The surface that this nanobody covered on helix-loop-helix protein 15, from Rhabditida, was a largely hydrophobic patch made of a loop and one face of the helix that follows it. Nothing was measured in a lab: the structures were computed, and each effect was called from a prediction of the interface.

The target sequence was: MLMEDGGLDTTSEEYRKLSKAERRKRRRATPKYRNLHATRERIRVESFNMAFSQLRALLPTLPVEKKLSKIEILRFSIAYISFLDNLLQ

The starting nanobody was: EVQLVESGGGLVQPGGSLTLSCAASGSTFNIFIAAWYRQAPGKKRELVAGILGIDRGVYADSVKGRFTISRDNAKNSVYLQMNSLRAEDTAVYYCAVVLMDDPFDTHWGQGTLVTVSS

Co-folded model of the target and the binder:
């Protein structure tokens, strides 16, 4: 199974002579590694965006139809929490 | 700079009603949080009522069932309907708003006096 590591022959004499840094560079250039990395990055970004959507849903209904940026969501959330904190005093 | 002007205060008998108004001067802005506070002589200022976004109001236990906060976005105004007033409600009432454009700043009115006395 010479091509199992994303089309990289890790059993070849030339591969085994490479330094650790050179082997890492070749492994990361394979289509398999790039596709896996892209998938992990996509999942990370989707999880980040989902968390903001969840945070936005906790905020009160706004008086205008406006899509909030991520920084606006954070700023409104801080103000909302501060008001609730004063309410519970 | 936003200016808040309270009105509607005055002298009223126990059991009476008043409507306080808070008008925000300015061309265009949207209120994120609106609240009414009050301060009686020798006492700390206390939250009376608040409205978050366009949702239902929240109230201090001492005024629940008697006071109603509301807002009118077209008039940039916030209202406090005060019913079944008691002597203990005597205070200077302050309007406070947090604007959507600058949610870290709270803007305060100068206050309107409510006196509940026979």
């Amino acid at each position: 199974m010479l091509m199992e590591d994303g089309g990289l022959d890790t059993t070849s004499e030339e591969y085994r002579k490479l330094s650790k840094a050179e082997r890492r560079k070749r492994r990361r250039a394979t289509p398999k590694y790039r596709n896996l990395h892209a998938t992990r990055e996509r999942i990370r970004v989707e999880s980040f965006n989902m968390a903001f959507s969840q945070l936005r849903a906790l905020l009160p209904t706004l008086p205008v139809e406006k899509k909030l940026s991520k920084i606006e969501i954070l700023r409104f959330s801080i103000a909302y929490i501060s008001f609730l904190d004063n309410l519970l005093q | 700079e936003v200016q808040l002007v309270e009105s509607g205060g005055g002298l009223v008998q126990p059991g009476g009603s008043l409507t306080l108004s808070c008008a925000a001067s300015g061309s265009t802005f949207n209120i994120f949080i609106a609240a009414w506070y009050r301060q009686a002589p020798g006492k700390k200022r206390e939250l009376v009522a608040g409205i978050l976004g366009i949702d239902r109001g929240v109230y201090a236990d001492s005024v629940k069932g008697r006071f109603t906060i509301s807002r009118d976005n077209a008039k940039n105004s916030v209202y406090l309907q005060m019913n079944s007033l008691r002597a203990e409600d005597t205070a200077v009432y302050y309007c406070a708003v947090v604007l959507m454009d600058d949610p870290f700043d709270t803007h305060w009115g100068q206050g309107t006096l409510v006196t509940v006395s026979s």

Residues are numbered sequentially along each chain, not by an antibody convention. Each round made one change to the parent sequence, meaning the best design up to that point.

Round one changed the binder's Met100 to Tyr. The methionine, in CDR3, lay against the target's Leu62, Pro63, Val64 and Phe76. Put simply, the change was predicted to make this binder stick less tightly. No reliable bound arrangement emerged, so we could only suspect that a rigid ring fitted poorly between loop and helix.

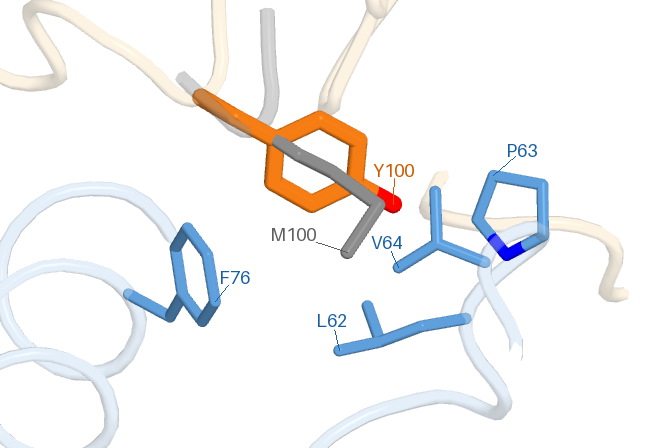
Met100 to Tyr, with the old side chain in gray, the new one in orange, and the target's Leu62, Pro63, Val64 and Phe76 in blue. The close-ups each come from a single predicted structure, whose polar contacts are dashed; the description keeps to bonds found in a majority of the models.

Round two changed the same Met100 to Thr, putting a small side chain in its place. The variant was predicted to lose affinity. Its placement was uncertain, but threonine, short and polar, probably could not fill the space that methionine had occupied.

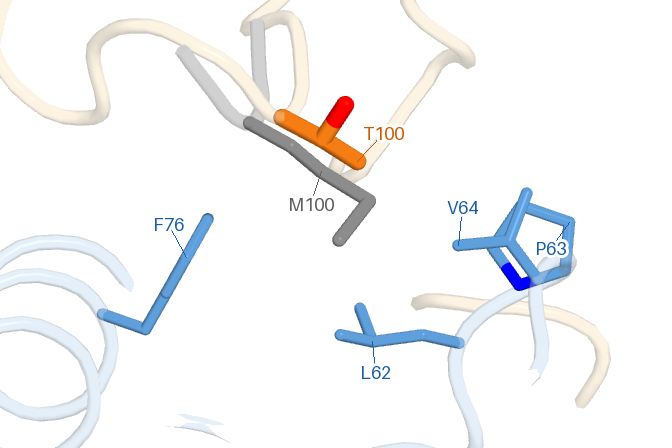
Met100 to Thr, beside the target's Leu62, Pro63, Val64 and Phe76.

Round three took us to CDR2 and changed Asp55 to Tyr. The aspartate touched the target's Pro60 and hydrogen-bonded to both the backbone and side chain of Thr61. Given tyrosine, the variant was expected to fall short of the parent sequence in binding. There was no dependable structure to inspect, though losing those hydrogen bonds was a plausible cost.

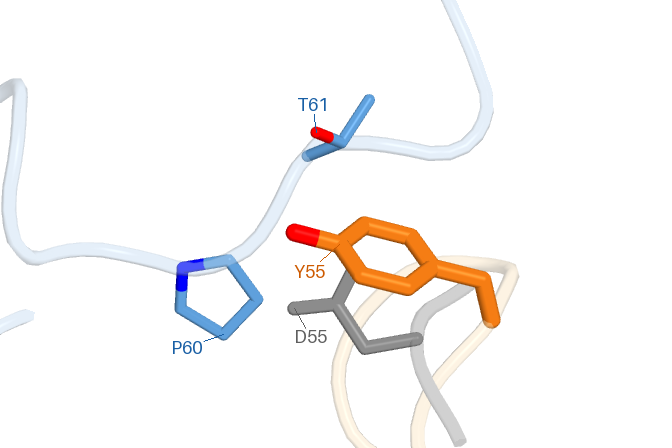
Asp55 to Tyr, with the target's Pro60 and Thr61.

Round four changed Asp55 to Leu, at that same contact with the target's Pro60 and Thr61. In the prediction, leucine made the binder hold less tightly, and the complex was again uncertain. Leucine is close to aspartate in size but has no polar side-chain atoms, which suggested that polarity mattered here.

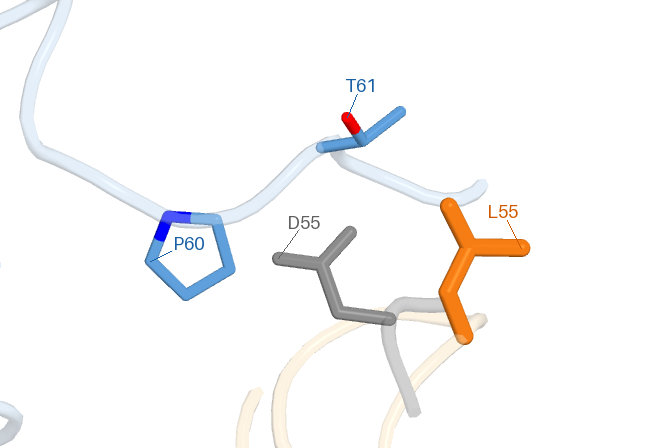
Asp55 to Leu, with the target's Pro60 and Thr61.

Round five changed Met100 to Phe, back where methionine bridged the target's loop and Phe76. This variant lost predicted affinity and could not be placed with confidence. Since phenylalanine lacks tyrosine's hydroxyl, that group alone seemed unlikely to explain round one.

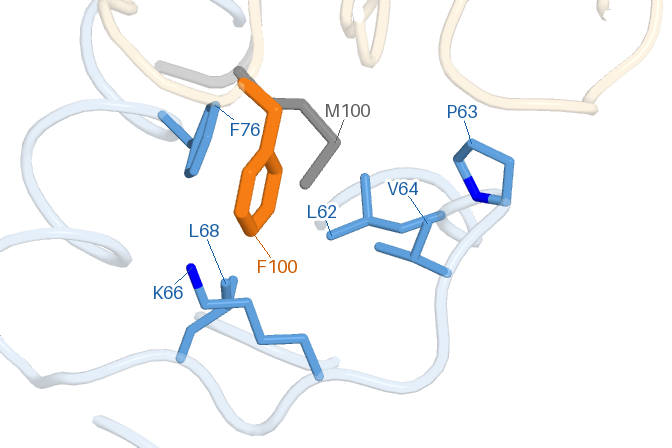
Met100 to Phe, among the target's Leu62, Pro63, Val64, Lys66, Leu68 and Phe76.

Round six changed Asn30 to Tyr in CDR1, where the asparagine touched only the target's Val64. With this change, the variant was expected to surpass the parent sequence in binding. Tyrosine kept the Val64 contact and also reached Pro63, probably because a flat aromatic ring sits well against proline. Tyr30 was carried forward.

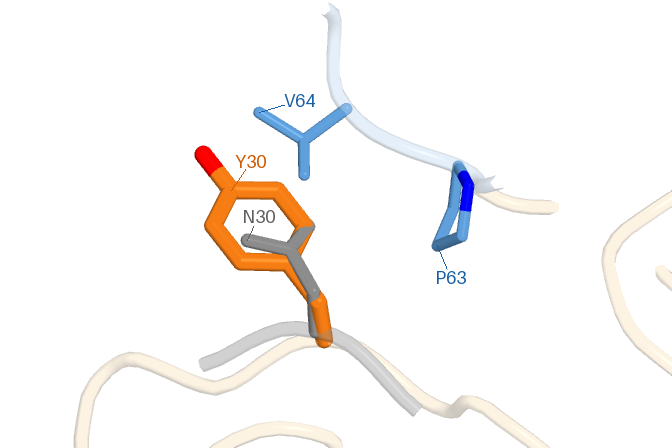
Asn30 to Tyr, next to the target's Pro63 and Val64.

Round seven changed Met100 to Trp. In the new parent sequence, the methionine rested on the target's Leu62, Pro63 and Phe76. Put simply, tryptophan loosened the predicted binding. It kept Leu62 and Phe76 and traded Pro63 for Pro60 and Leu68, while the binder's Leu47 and Leu52 each lost a contact. The bulky ring seemed to shift its neighbors, and all the replacements tried here pointed to a preference for a flexible, unbranched chain.

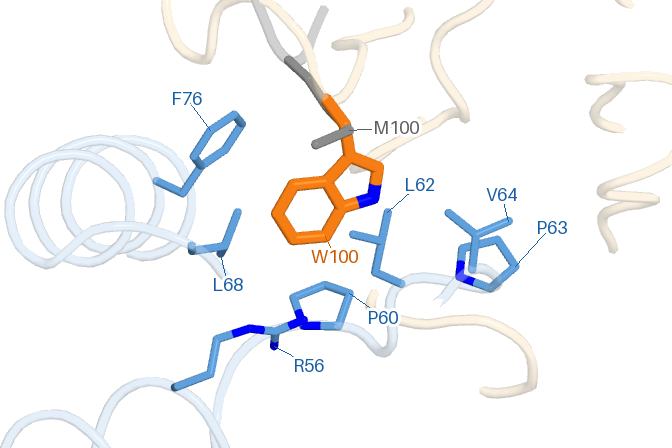
Met100 to Trp, with target residues including Pro60, Leu62, Pro63, Leu68 and Phe76.

Round eight changed Ile54 to Phe in CDR2. The isoleucine lay on the target's Thr61 and Pro63, and its backbone hydrogen-bonded to that of Thr61. The variant was predicted to lose a great deal of affinity. No trustworthy complex came out, so crowding of that close backbone pairing by the larger ring remained a guess.

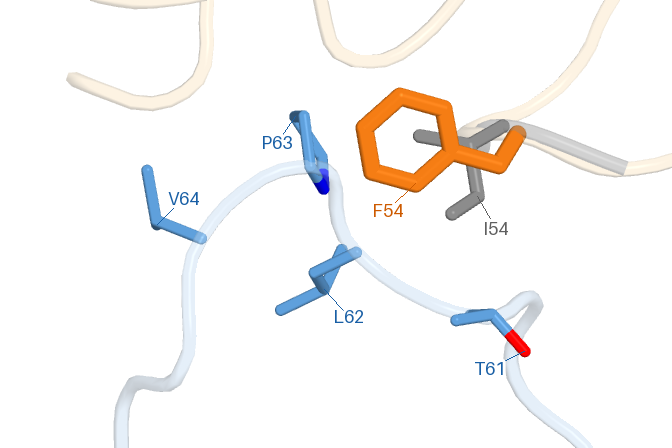
Ile54 to Phe, along the target's Thr61, Leu62, Pro63 and Val64.

Round nine changed the binder's Tyr59 to Asp, at a CDR2 position with no steady target contact. Given aspartate, the variant was expected to bind better than the parent sequence. The new residue only grazed the target's Leu87, while elsewhere the binder's Tyr37 gained a hydrogen bond to the target's Asn86. Direct contacts did not explain the gain, which may have been indirect. Asp59 joined Tyr30 in the parent sequence.

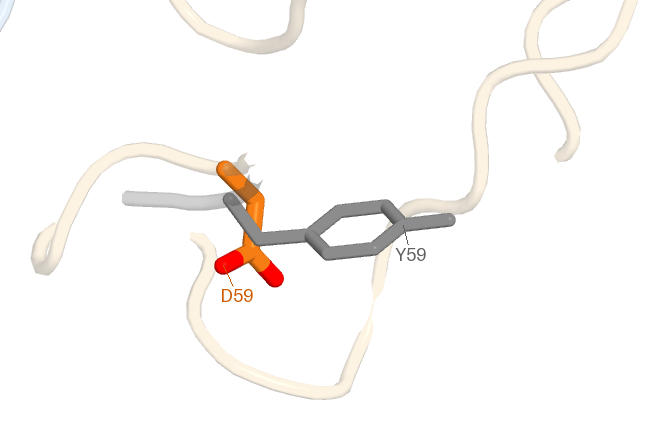
Tyr59 to Asp, with no target residue near enough to be drawn.

Round ten changed Tyr30 to Arg, replacing the ring that covered the target's Pro63 and Val64. The modelled binder stuck far less tightly. Arginine touched only Val64, and the binder's Arg56 lost its contacts with the target's Leu58 and Pro60. Like asparagine, arginine left Pro63 uncovered by this position, supporting the idea that a ring suited it.

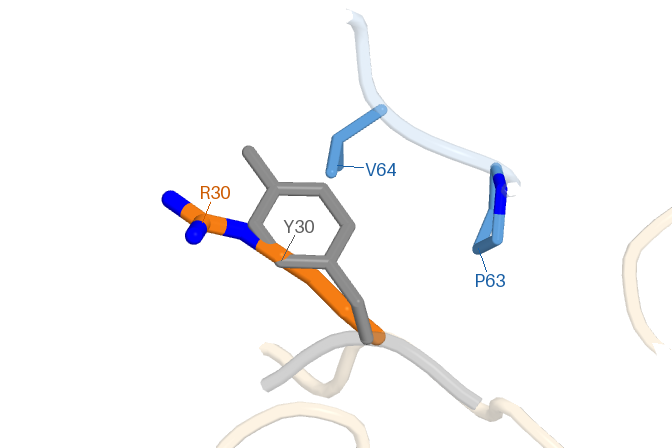
Tyr30 to Arg, next to the target's Pro63 and Val64.

Round eleven changed Ile54 to Asn, where isoleucine met the target's Thr61 and Pro63. Predicted affinity fell sharply. Yet asparagine kept those contacts and the backbone pairing, and even added a hydrogen bond to the backbone of the target's Leu62. Some contacts elsewhere were lost, and the added bond may not have repaid the cost of taking an amide out of water.

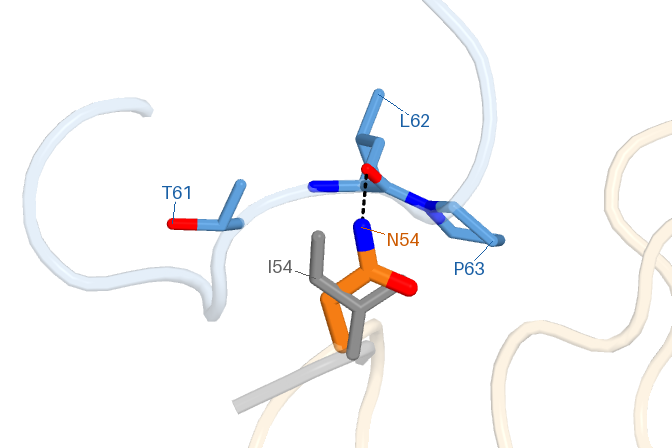
Ile54 to Asn, along the target's Thr61, Leu62 and Pro63.

Round twelve changed Phe32 to Val. This CDR1 ring spanned the target's Pro60 and Leu62 in the loop and Phe76 and Ala79 in the helix. Given valine, binding was expected to fall far short of the parent sequence. Valine reached only Leu62 and Phe76, and the hydrogen bond from the binder's Tyr37 disappeared. The small side chain probably left a hydrophobic hollow underfilled.

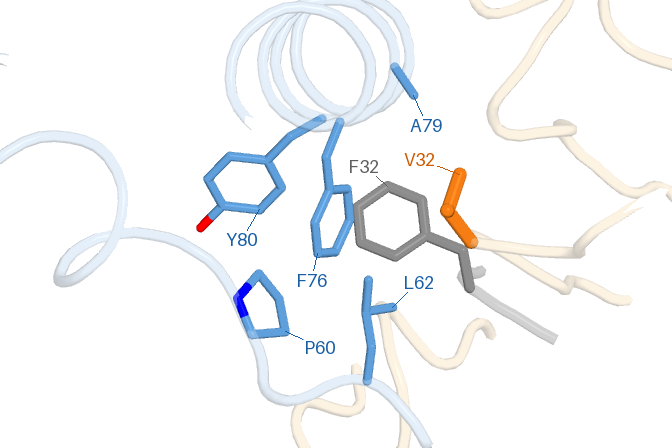
Phe32 to Val, among the target's Pro60, Leu62, Phe76, Ala79 and Tyr80.

Round thirteen changed Leu52 to Val in CDR2, where leucine touched the target's Pro60, Tyr80 and Phe83. Put simply, valine was predicted to make the binder stick more tightly. It touched the same residues, while the binder's Phe32 gave up its contact with Pro60. The contacts offered no clear explanation, though a shorter side chain may have fitted with less strain. Val52 was carried forward.

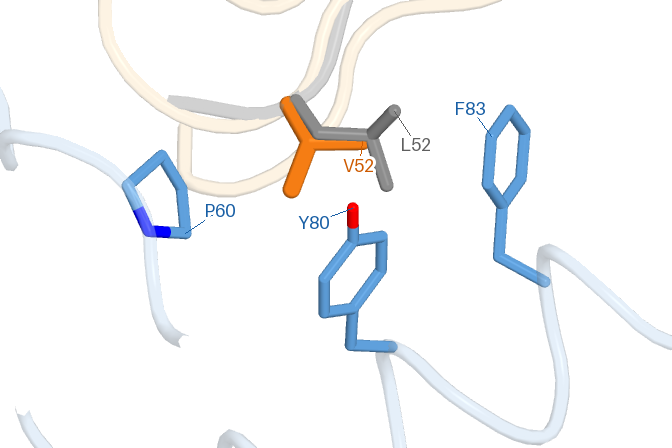
Leu52 to Val, facing the target's Pro60, Tyr80 and Phe83.

Round fourteen changed the neighboring Gly53 to Leu. The glycine only brushed the target's Pro60 and Thr61. The variant suffered a large loss of computed affinity. Leucine pressed against the target's Pro60 and Leu62, but the binder's Ile54 lost its backbone hydrogen bond to Thr61. The added bulk seemed to pry the two loops apart.

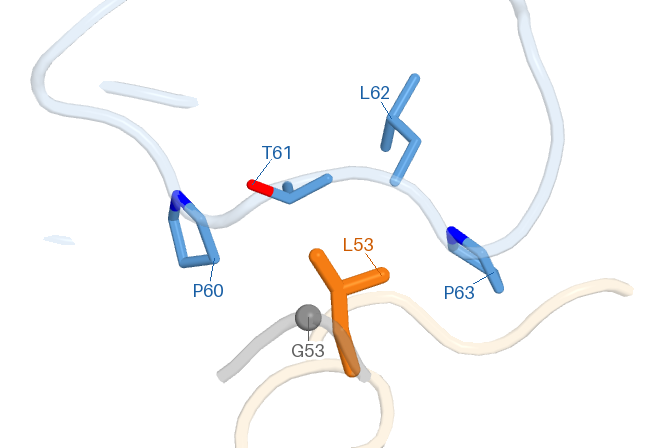
Gly53 to Leu, beside the target's Pro60, Thr61, Leu62 and Pro63.

Round fifteen changed Phe32 to Leu, at a ring that now rested on the target's Leu62, Phe76 and Ala79. With leucine, the variant was expected to trail the parent sequence in binding by a wide margin. Of those contacts only Phe76 remained, and the binder's Met100 came away from the target's Pro63 and Val64. As with valine, hydrophobicity without the ring's size and shape appeared insufficient.

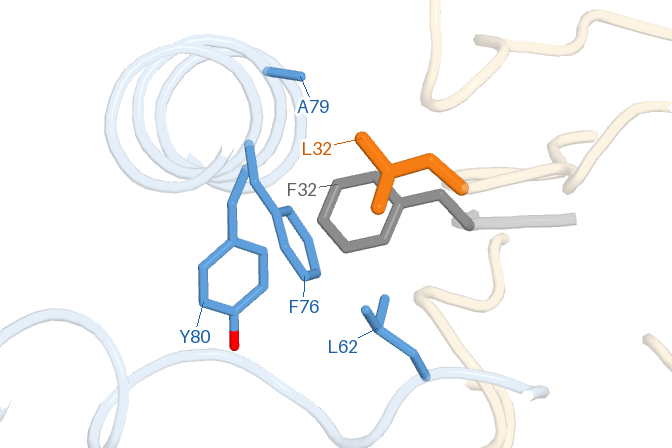
Phe32 to Leu, among the target's Leu62, Phe76, Ala79 and Tyr80.

Round sixteen changed Phe104 to Leu in CDR3, where the ring lay on the target's Arg75 and Ile78. The binder was predicted to stick about as tightly as before. Leucine kept only Ile78, and the binder's Asp102 lost its salt bridge to Arg75, but new contacts from the binder's Phe32 and Ile33 may have compensated. The parent sequence kept Phe104.

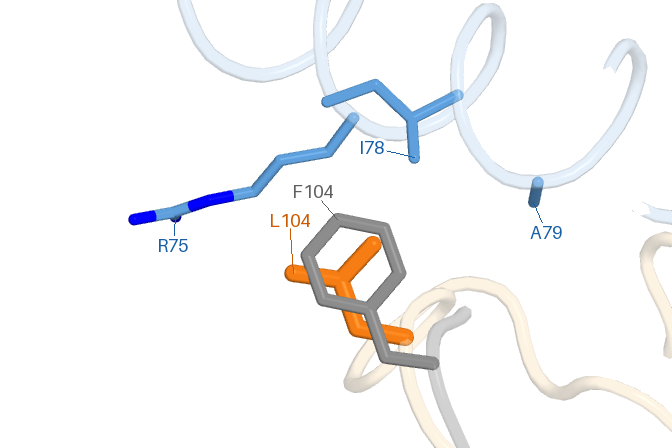
Phe104 to Leu, near the target's Arg75, Ile78 and Ala79.

Round seventeen changed Gly50 to Pro in CDR2, where glycine scarcely reached the target's Phe83. This variant was predicted to lose much of its affinity. Proline did settle against Phe83, but the binder's Arg56 lost its hold on the target's Leu58, Pro60 and Tyr80. Proline restricts the backbone and may have distorted CDR2.

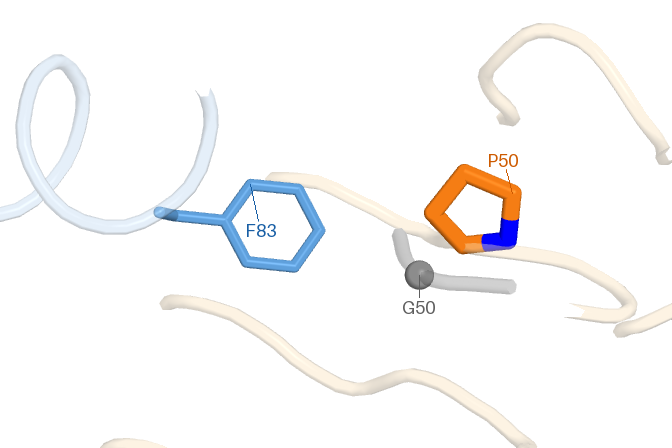
Gly50 to Pro, with the target's Phe83.

Round eighteen changed the binder's Val58 to Leu, at a CDR2 position lying on the target's Phe83 and Leu87. Given leucine, the variant was expected to roughly equal the parent sequence in binding. It made the same contacts, suggesting room for either aliphatic side chain, and valine stayed.

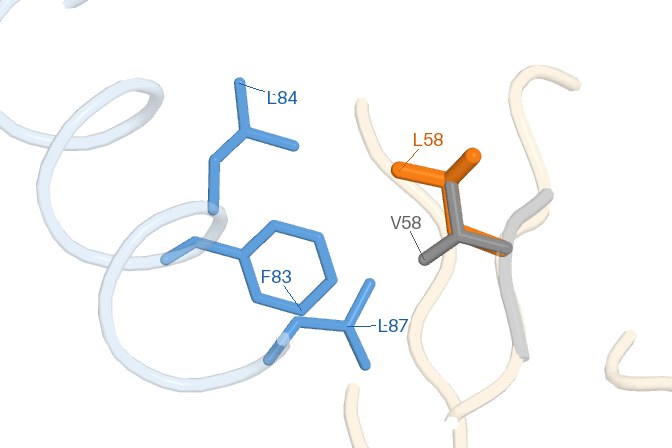
Val58 to Leu, facing the target's Phe83, Leu84 and Leu87.

The best design of the series was therefore that of round thirteen, combining Asn30 to Tyr, Leu52 to Val and Tyr59 to Asp. Its interface was modelled with confidence, and it was predicted to bind far better than the start.

Its sequence was: EVQLVESGGGLVQPGGSLTLSCAASGSTFYIFIAAWYRQAPGKKRELVAGIVGIDRGVDADSVKGRFTISRDNAKNSVYLQMNSLRAEDTAVYYCAVVLMDDPFDTHWGQGTLVTVSS

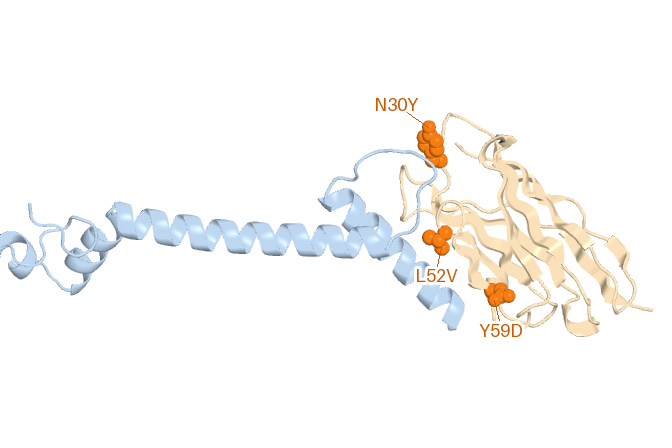
The whole final complex, with the target in pale blue, the binder in pale orange, and side chains that differ from the start as orange spheres.

So what did this target want from a binder? Between the target's loop and helix, the predictions favored an aromatic Phe32 and a flexible Met100. Along the loop, they favored a ring at binder position 30, an aliphatic Ile54 with its backbone paired to the target's Thr61, and aspartate over tyrosine or leucine at 55. Toward the helix, they preferred a compact Val52 and accepted leucine at 58 or 104, while Asp59 helped from the margin. The binder's Ile33, Leu47, Arg56, Asp102 and Pro103 also made contacts but were never varied.

The predictions argued against shrinking Phe32, putting a ring or a short polar residue at 100, placing arginine at 30, making 54 bulky or polar, and filling the glycine positions 50 and 53 with proline and leucine. They favored a binder that kept its close fit to the target's loop over one that added a contact at that fit's expense.